# Redesigning a minibinder for U-box domain-containing protein 9

The target is U-box domain-containing protein 9 from Acorus calamus.

Target sequence: MGKKDAASAVFVLCVNYENKARAVKDGAIPVIVDALSDSVFVDEAMAMLALFSSNPQAVEEMGSLGLVPALLGILRKEDLCGRIKENAVTVLYAICAKDPYNLDGIMEEEEEHHALGNLSKNGTPRAQRKALGILEKLTRLRHRMA

Starting binder: MKEELKGLLRQQGVPPDGSIEELKKALEKLEEDIIKAAPNHSPEEVYQAMATRNFLYKALKRAQ

A model of the two together, with the target as the first chain:
């Protein structure tokens, strides 16, 4: 086992599903969410929330902590980089998939600000796909209400 | 260091019970290991690992 094997083992720990689940049980999500309001941490915090969005308990916790308004605020900002917005919409997509009740507030925000529409046209390719996925859910919601 | 961050430290392979200086050295070593391992991983994996490491390093410096 060489030096490259040891470095690869570090990456396995970083992306390992059970290690992510352990961090969630240890209360990592509230700490990361609190850091979103701090300009020193916002880039890393957003990346970490996107990383944890593959974990169902984390997504449920993010929703219960009221993260959706903060994510929409990030998506509205014209001066934030595409990577932060890609991560933000990735998290928003995961929350919407798990708890569709958030769609009402997202619909109101989109009708006023059009942040998802803009992201679907001007975002990174991954951000475009996630934004379109949310917009499709909003279209279905409007039809159900009609 | 906040108790909630121990899980993140473990996720990165950093023993959470060290002194602040020991944790700083471990996170500096982790940065080197991520860079060394980067050719064998996707850019997204490298980005995520580095973002997590940087978050912990900033949190540690804030706790001093």
């Amino acid at each position: 086992m060489g030096k490259k094997d040891a470095a690869s083992a570090v990456f396995v720990l970083c992306v390992n599903y059970e290690n992510k689940a352990r961090a969630v049980k240890d209360g990592a999500i509230p700490v990361i969410v609190d850091a979103l309001s701090d300009s020193v941490f916002v880039d890393e915090a957003m990346a970490m929330l996107a990383l944890f969005s593959s974990n169902p308990q984390a997504v449920e916790e993010m929703g219960s902590l009221g993260l959706v308004p903060a994510l929409l605020g990030i998506l509205r900002k014209e001066d934030l980089c595409g990577r932060i917005k890609e991560n933000a919409v990735t998290v928003l997509y995961a929350i919407c998939a798990k708890d569709p009740y958030n769609l009402d507030g997202i619909m109101e925000e989109e009708e006023e600000h059009h942040a998802l529409g803009n992201l679907s046209k001007n975002g990174t390719p991954r951000a475009q796909r996630k934004a379109l996925g949310i917009l499709e859910k909003l279209t279905r919601l409007r039809h159900r209400m009609a | 260091m906040k108790e909630e961050l121990k899980g993140l430290l473990r996720q990165q392979g950093v023993p959470p019970d060290g002194s602040i200086e020991e944790l700083k050295k471990a996170l500096e070593k982790l940065e080197e290991d991520i860079i060394k391992a980067a050719p064998n991983h996707s850019p997204e994996e490298v980005y995520q690992a580095m973002a997590t490491r940087n978050f912990l390093y900033k949190a540690l410096k804030r706790a001093q």

The structures and binding effects described here may be plausible, but all are computed rather than measured.

## Round 1: Gly7→Ala

There is reason to expect that Gly7→Ala makes binding neither stronger nor weaker. In the binder's first helix, glycine only grazes the target's Ala23 and Asp26, while alanine rests its methyl group on Asp26. The binder's Phe55 picks up target Val31, but its Leu5, Gln11 and Gln12 lose some packing, so the changes may cancel. The starting design remains the current lead.

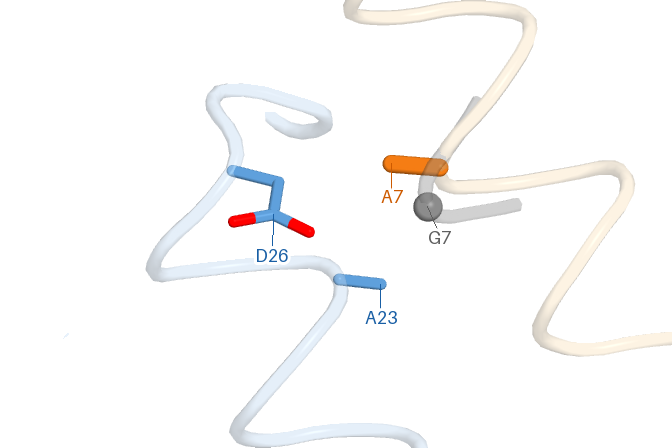
Gly7→Ala beside target Ala23 and Asp26, with the old side chain in gray, the new one in orange and target residues in blue. Dashes in these pictures mark polar contacts in a single prediction; only those that persist from model to model count as bonds in the text.

## Round 2: Gln11→Met

Compared with the current lead, the binder carrying Gln11→Met shows a gain in predicted affinity. This first-helix glutamine hydrogen-bonds to the backbone of target Cys14 and lies against Cys14 and Asn19. Methionine gives up that bond and settles against the target's Asn19, Lys20 and Phe52. Reaching an aromatic ring with a long, nonpolar side chain is probably worth more than the lost polar contact. Met11 is kept.

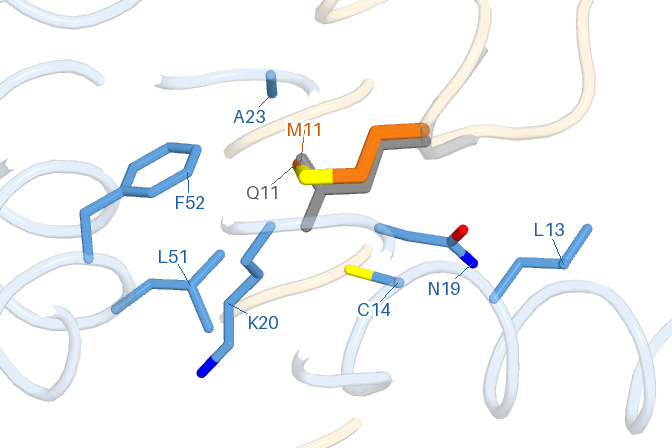
Gln11→Met among target Cys14, Asn19, Lys20 and Phe52.

## Round 3: Gly13→Ala + Ile34→Met + Phe55→Arg + Lys58→Arg

The binding prediction for these four swaps is a large loss. No reliable complex emerges, so only the old contacts can guide us. The binder's Gly13 skims target Leu13, and its Ile34 leans on Phe11. In the third helix, Phe55 fills a largely hydrophobic patch including target Val31, Ile32, Ala35, Phe41 and Met48, while Lys58 forms a salt bridge with target Glu44. Burying arginine's charge in that patch is a likely problem, though no swap is isolated. All are dropped.

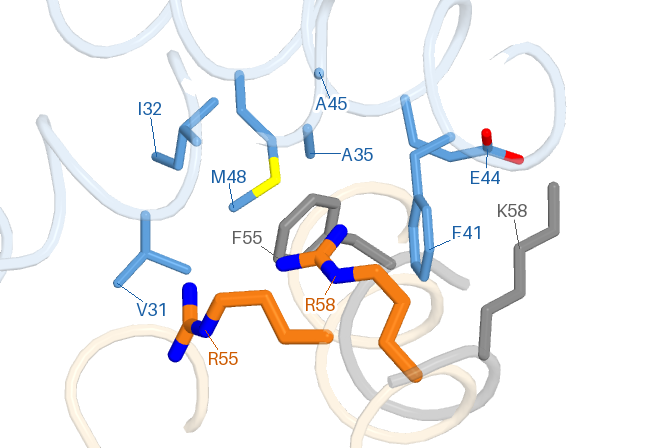
Phe55→Arg and Lys58→Arg laid onto the earlier pose, near target Val31, Ile32, Phe41, Glu44 and Met48.

## Round 4: Gln12→Leu + Glu44→Asn

We can expect Gln12→Leu + Glu44→Asn to strengthen binding. Binder position 12 stays at the edge of the interface, brushing target Val10 and Cys14 as glutamine, and Leu13 and Cys14 as leucine. The binder's Glu44 sits near the target's like-charged Glu86, whereas neutral asparagine just grazes target Arg126. Relief of that repulsion could help, as could a more hydrophobic edge, but the two cannot be separated. Both join the current lead.

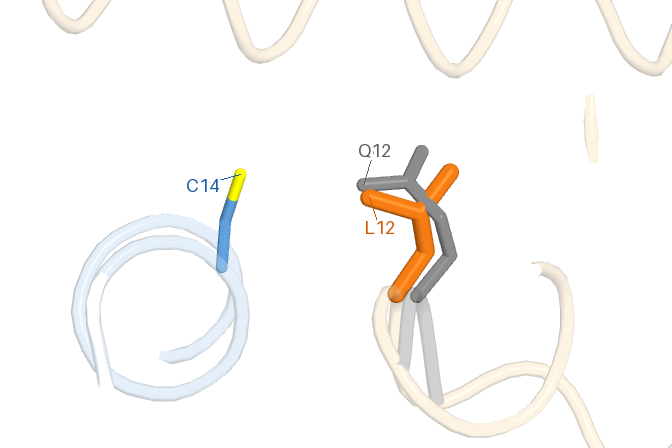
Gln12→Leu next to target Cys14.

## Round 5: Gln48→Asn + Phe55→Arg

Against the current lead, the binder with Gln48→Asn + Phe55→Arg shows a steep drop in predicted affinity. Its position on the target is too uncertain to read new contacts. Shortening binder Gln48 may pull it off target Leu51, and arginine again replaces the ring that covers target Val31, Ala35, Phe41 and Met48. The overlap with round 3 casts suspicion on Arg55 without proving the case. Neither swap stays.

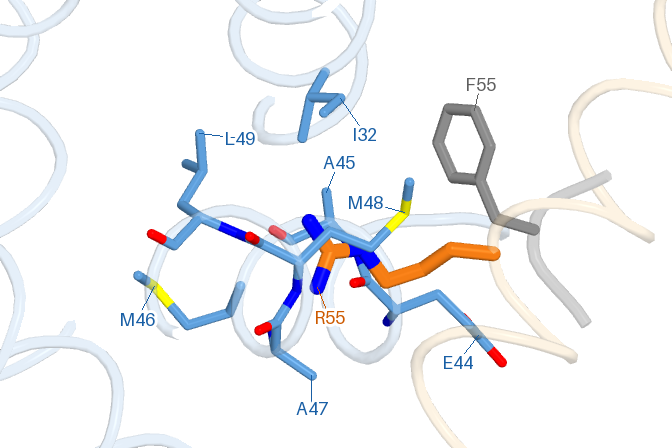
Phe55→Arg placed on the earlier pose, with target Ile32, Glu44, Ala45 and Met48.

## Round 6: Leu8→Arg + Leu12→Ile + Leu30→Ala + Ala59→Ser

The computed call for this set is a severe loss of binding. In the current lead, binder Leu8 nestles among the target's Ala28, Met48 and Phe52, and binder Leu30 touches Val10. Positions 12 and 59 make only glancing contacts. A charge in Leu8's nonpolar pocket seems the likeliest cause, but with several swaps and no dependable model of the complex, that remains an inference. The set is discarded.

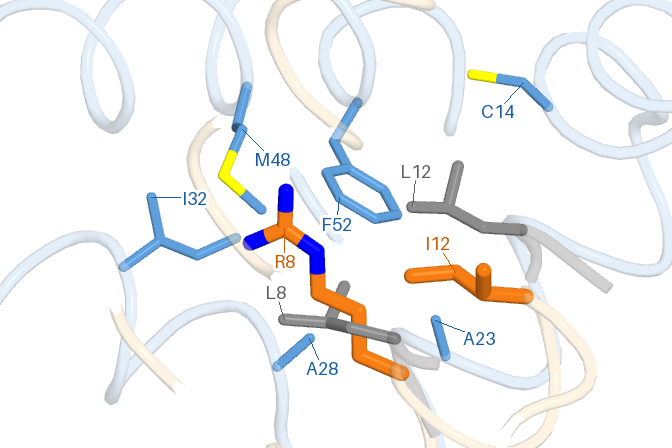
Leu8→Arg and Leu12→Ile overlaid on the earlier pose, near target Cys14, Ala28, Met48 and Phe52.

## Round 7: Glu4→Met + Thr52→Ser + Asn54→Met + Lys58→Asp

These swaps are expected to make binding much weaker. Beforehand, the binder's Glu4 lies on target Gly27 and Val31, its Thr52 on Met48, and its Asn54 on Glu44. The variant has no trustworthy placement. Aspartate at 58 would turn a salt bridge with target Glu44 into repulsion, and serine at 52 removes a methyl group beside target Met48. Either could contribute, and the current lead stands.

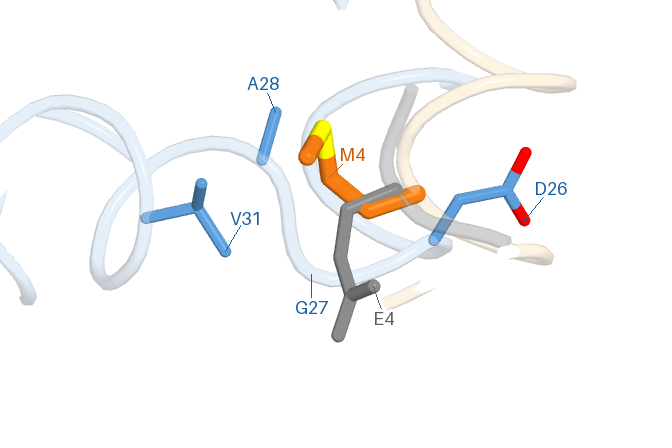
Glu4→Met near target Asp26, Gly27, Ala28 and Val31.

## Round 8: Asn54→Gln

Relative to the current lead, the binder carrying Asn54→Gln shows essentially unchanged predicted affinity. Both amides rest against target Glu44 from the third helix, so the extra methylene apparently adds little. The binder's Phe55 also gains target Ala45, to no clear effect. Asn54 stays.

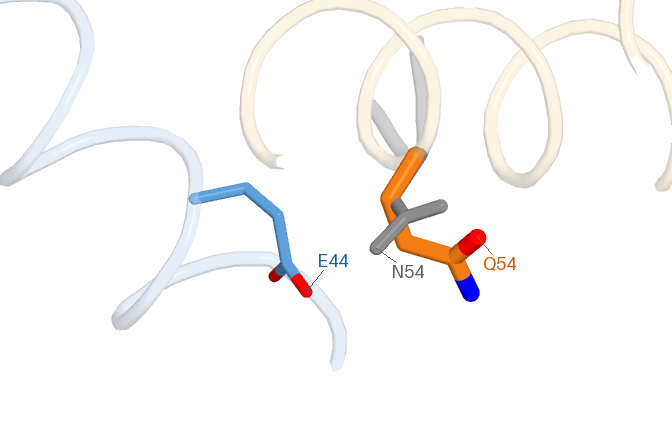
Asn54→Gln beside target Glu44.

## Round 9: Leu30→Ile + Lys36→His + Asn40→Phe + Ala49→Gly

The predicted verdict on this combination is no real change in binding. The three second-helix positions lose their hold on target Val10 and their faint contacts with Lys3, Lys4 and Ala7. In the third helix, glycine gives up Ala49's contact with target Phe11 and only skims Leu13. These contacts may individually matter little, although offsetting effects are possible. None of the swaps is adopted.

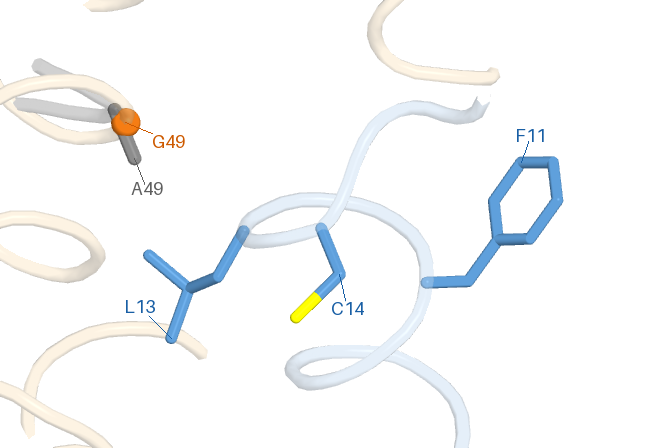
Ala49→Gly near target Phe11, Leu13 and Cys14.

## Round 10: Met11→Leu + Val14→Leu + Leu30→Gln + Lys58→Gln

There are grounds to expect weaker binding from these four swaps. The binder's Leu11 still meets target Asn19 and Lys20 but no longer reaches Phe52. Its Gln58 keeps target Phe41 while losing both the Glu44 salt bridge and a hydrogen bond to the Val40 backbone. Position 30 still touches target Val10, and loop position 14 stays out of steady contact. The losses at 11 and 58 are the natural suspects, and the set is dropped.

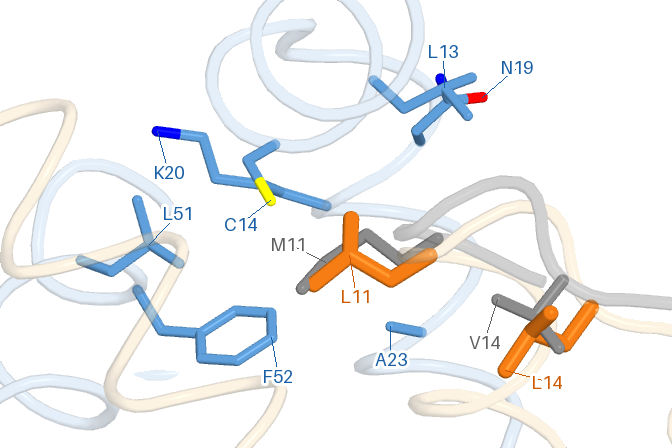
Met11→Leu and Val14→Leu, with target Cys14, Asn19, Lys20 and Phe52.

## Round 11: Glu4→Gln

Compared with the current lead, the Glu4→Gln binder has about the same modelled affinity. Glutamine lies on target Gly27 and Val31 just as glutamate does, suggesting that this first-helix contact depends more on shape than on charge. Glu4 is retained.

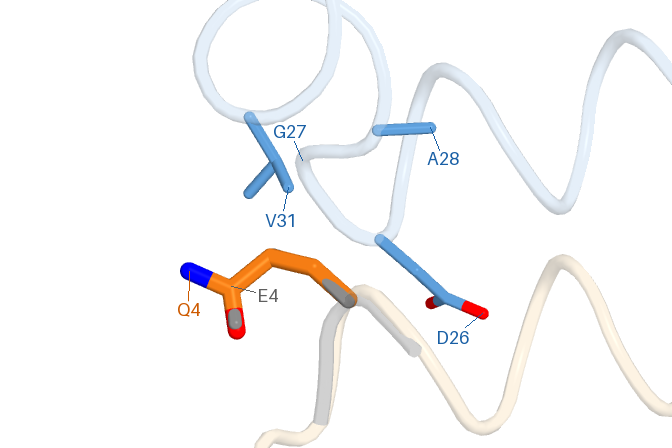
Glu4→Gln against target Gly27 and Val31.

## Round 12: Glu3→Gln + Leu8→Tyr + Gln48→Asn + Phe55→Met

The computed call here is a large loss of binding. Binder Tyr8 keeps target Met48 but loses Ala28 and Phe52, while Met55 lets go of Val31 and Ala35. The binder's Met11 also leaves target Asn19 and Lys20. Asn48 trades target Leu51 for Ala47 and a hydrogen bond to Asn87, and Gln3 brushes Asp26. The new polar contact seems unable to offset poorer hydrophobic packing, and nothing is carried forward.

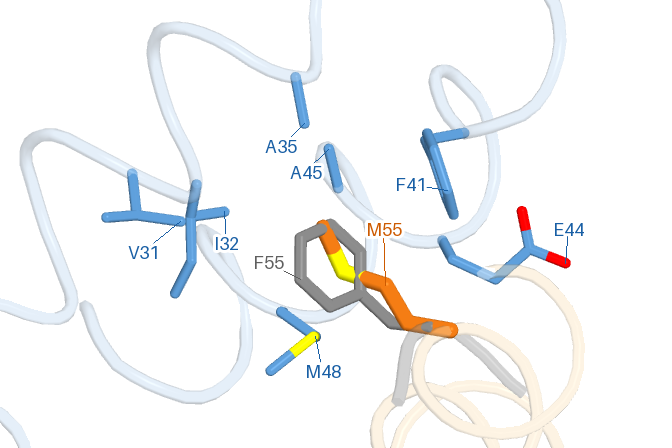
Phe55→Met with target Val31, Ala35, Phe41, Glu44 and Met48.

## Round 13: Glu3→Lys

Glu3→Lys is expected to leave binding about where it is. Near the binder's N-terminus, glutamate has no lasting contact with the target, and lysine only grazes Asp26. The opposite charges probably meet too loosely to matter. The current lead is unchanged.

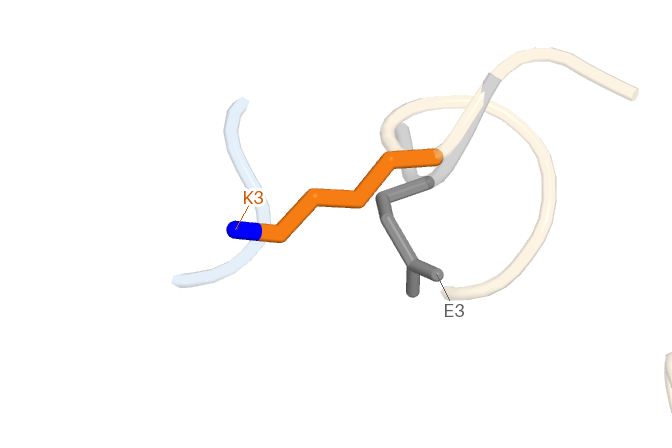
Glu3→Lys, with no target residue close enough to be drawn.

## Round 14: Tyr47→Arg

Next to the current lead, the binder with Tyr47→Arg shows no clear shift in predicted affinity. The third-helix tyrosine rests on target Ala47 and Arg83. Arginine keeps only Arg83 and brings a like charge close to it. That looks unfavorable, so the contacts do not explain the tolerance. Tyr47 stays.

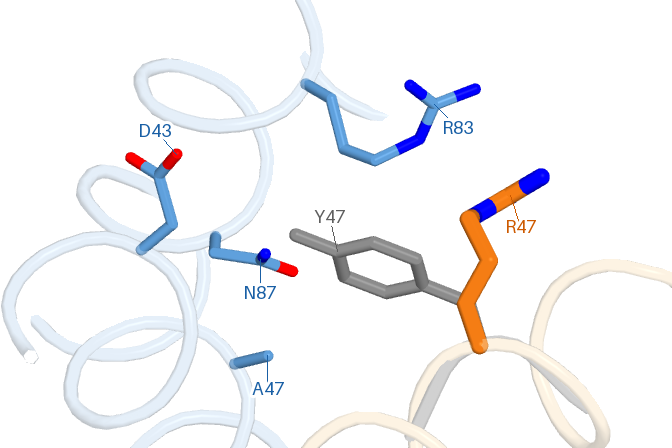
Tyr47→Arg near target Asp43, Ala47, Arg83 and Asn87.

## Round 15: Met11→Leu + Leu12→Val + Tyr47→Arg + Phe55→Val

The binding forecast for this group is a heavy loss. The binder shifts on the target. Its small Val55 loses target Val31 and Phe41, Leu11 loses Lys20 and Phe52, and the unchanged Leu8 leaves Met48. Val12 moves onto target Val10, while Arg47 remains near Arg83. Since Arg47 is tolerated alone, the shorter side chains at 11 and 55 are more plausible causes. The group is set aside.

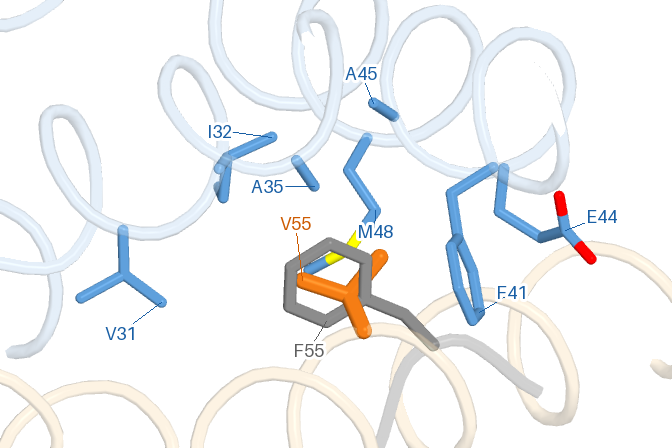
Phe55→Val among target Val31, Ala35, Phe41, Glu44 and Met48.

## Round 16: Glu3→Asp + Pro15→Asp + Thr52→Ile + Ala59→Val

There is reason to expect stronger binding from these swaps. Binder Thr52 touches only target Met48, whereas isoleucine spans Cys14, Met48 and Leu51. Val59 sits against target Phe41, which alanine merely skims. Asp3 grazes target Asp26, and Asp15 stays clear in its loop. The binder's Gly7 backbone also gains a hydrogen bond to target Asp26. Fuller hydrophobic packing at 52 and 59 is the likely benefit, though neither is tested alone. All four are kept.

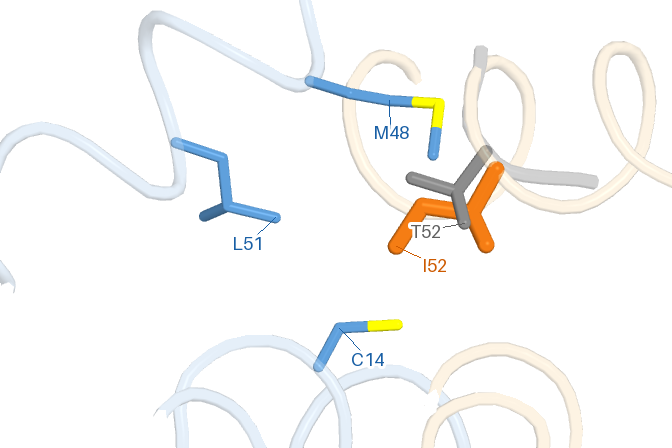
Thr52→Ile against target Cys14, Met48 and Leu51.

## What this target wants

The best design carries Glu3→Asp + Gln11→Met + Gln12→Leu + Pro15→Asp + Glu44→Asn + Thr52→Ile + Ala59→Val. It is predicted to bind far better than the start, with a confidently modelled interface.

Final binder: MKDELKGLLRMLGVDPDGSIEELKKALEKLEEDIIKAAPNHSPNEVYQAMAIRNFLYKVLKRAQ

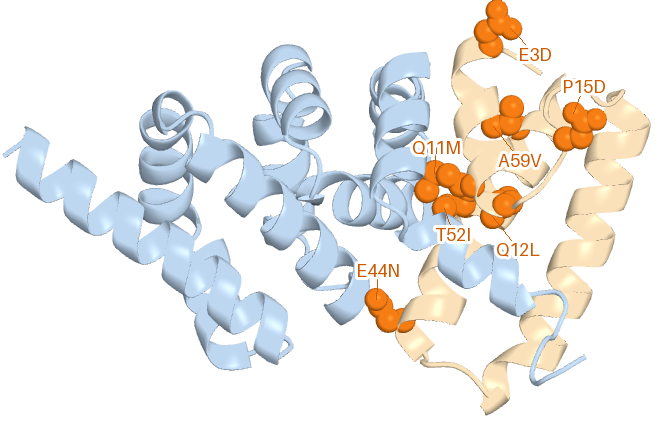
The final complex, with the target in pale blue, the binder in pale orange and side chains that differ from the start as orange spheres.

The predictions favor a hydrophobic face built from the binder's first and third helices. It needs a snug leucine at 8 and a long methionine at 11 around target Phe52, and an aromatic ring at 55 between target Phe41 and Met48. Branched nonpolar side chains at 52 and 59 appear to extend that face, while binder Ile34, Ala37 and His41 cover target Phe11. Of these preferences, only Met11 is supported by a single swap.

At the rim, the models favor charges that complement the target's acids: binder Arg10 with Asp26, Lys58 with Glu44 and Arg62 with Asp38, along with a neutral residue at binder position 44 in place of an acid near Glu86. Positions 3, 4, 7, 47 and 54 tolerate the single swaps tried. The changes to avoid, judging from combined swaps, are charged or ill-fitting residues at 8 and 55, a shorter side chain at 11, and removal or reversal of the positive charge at 58.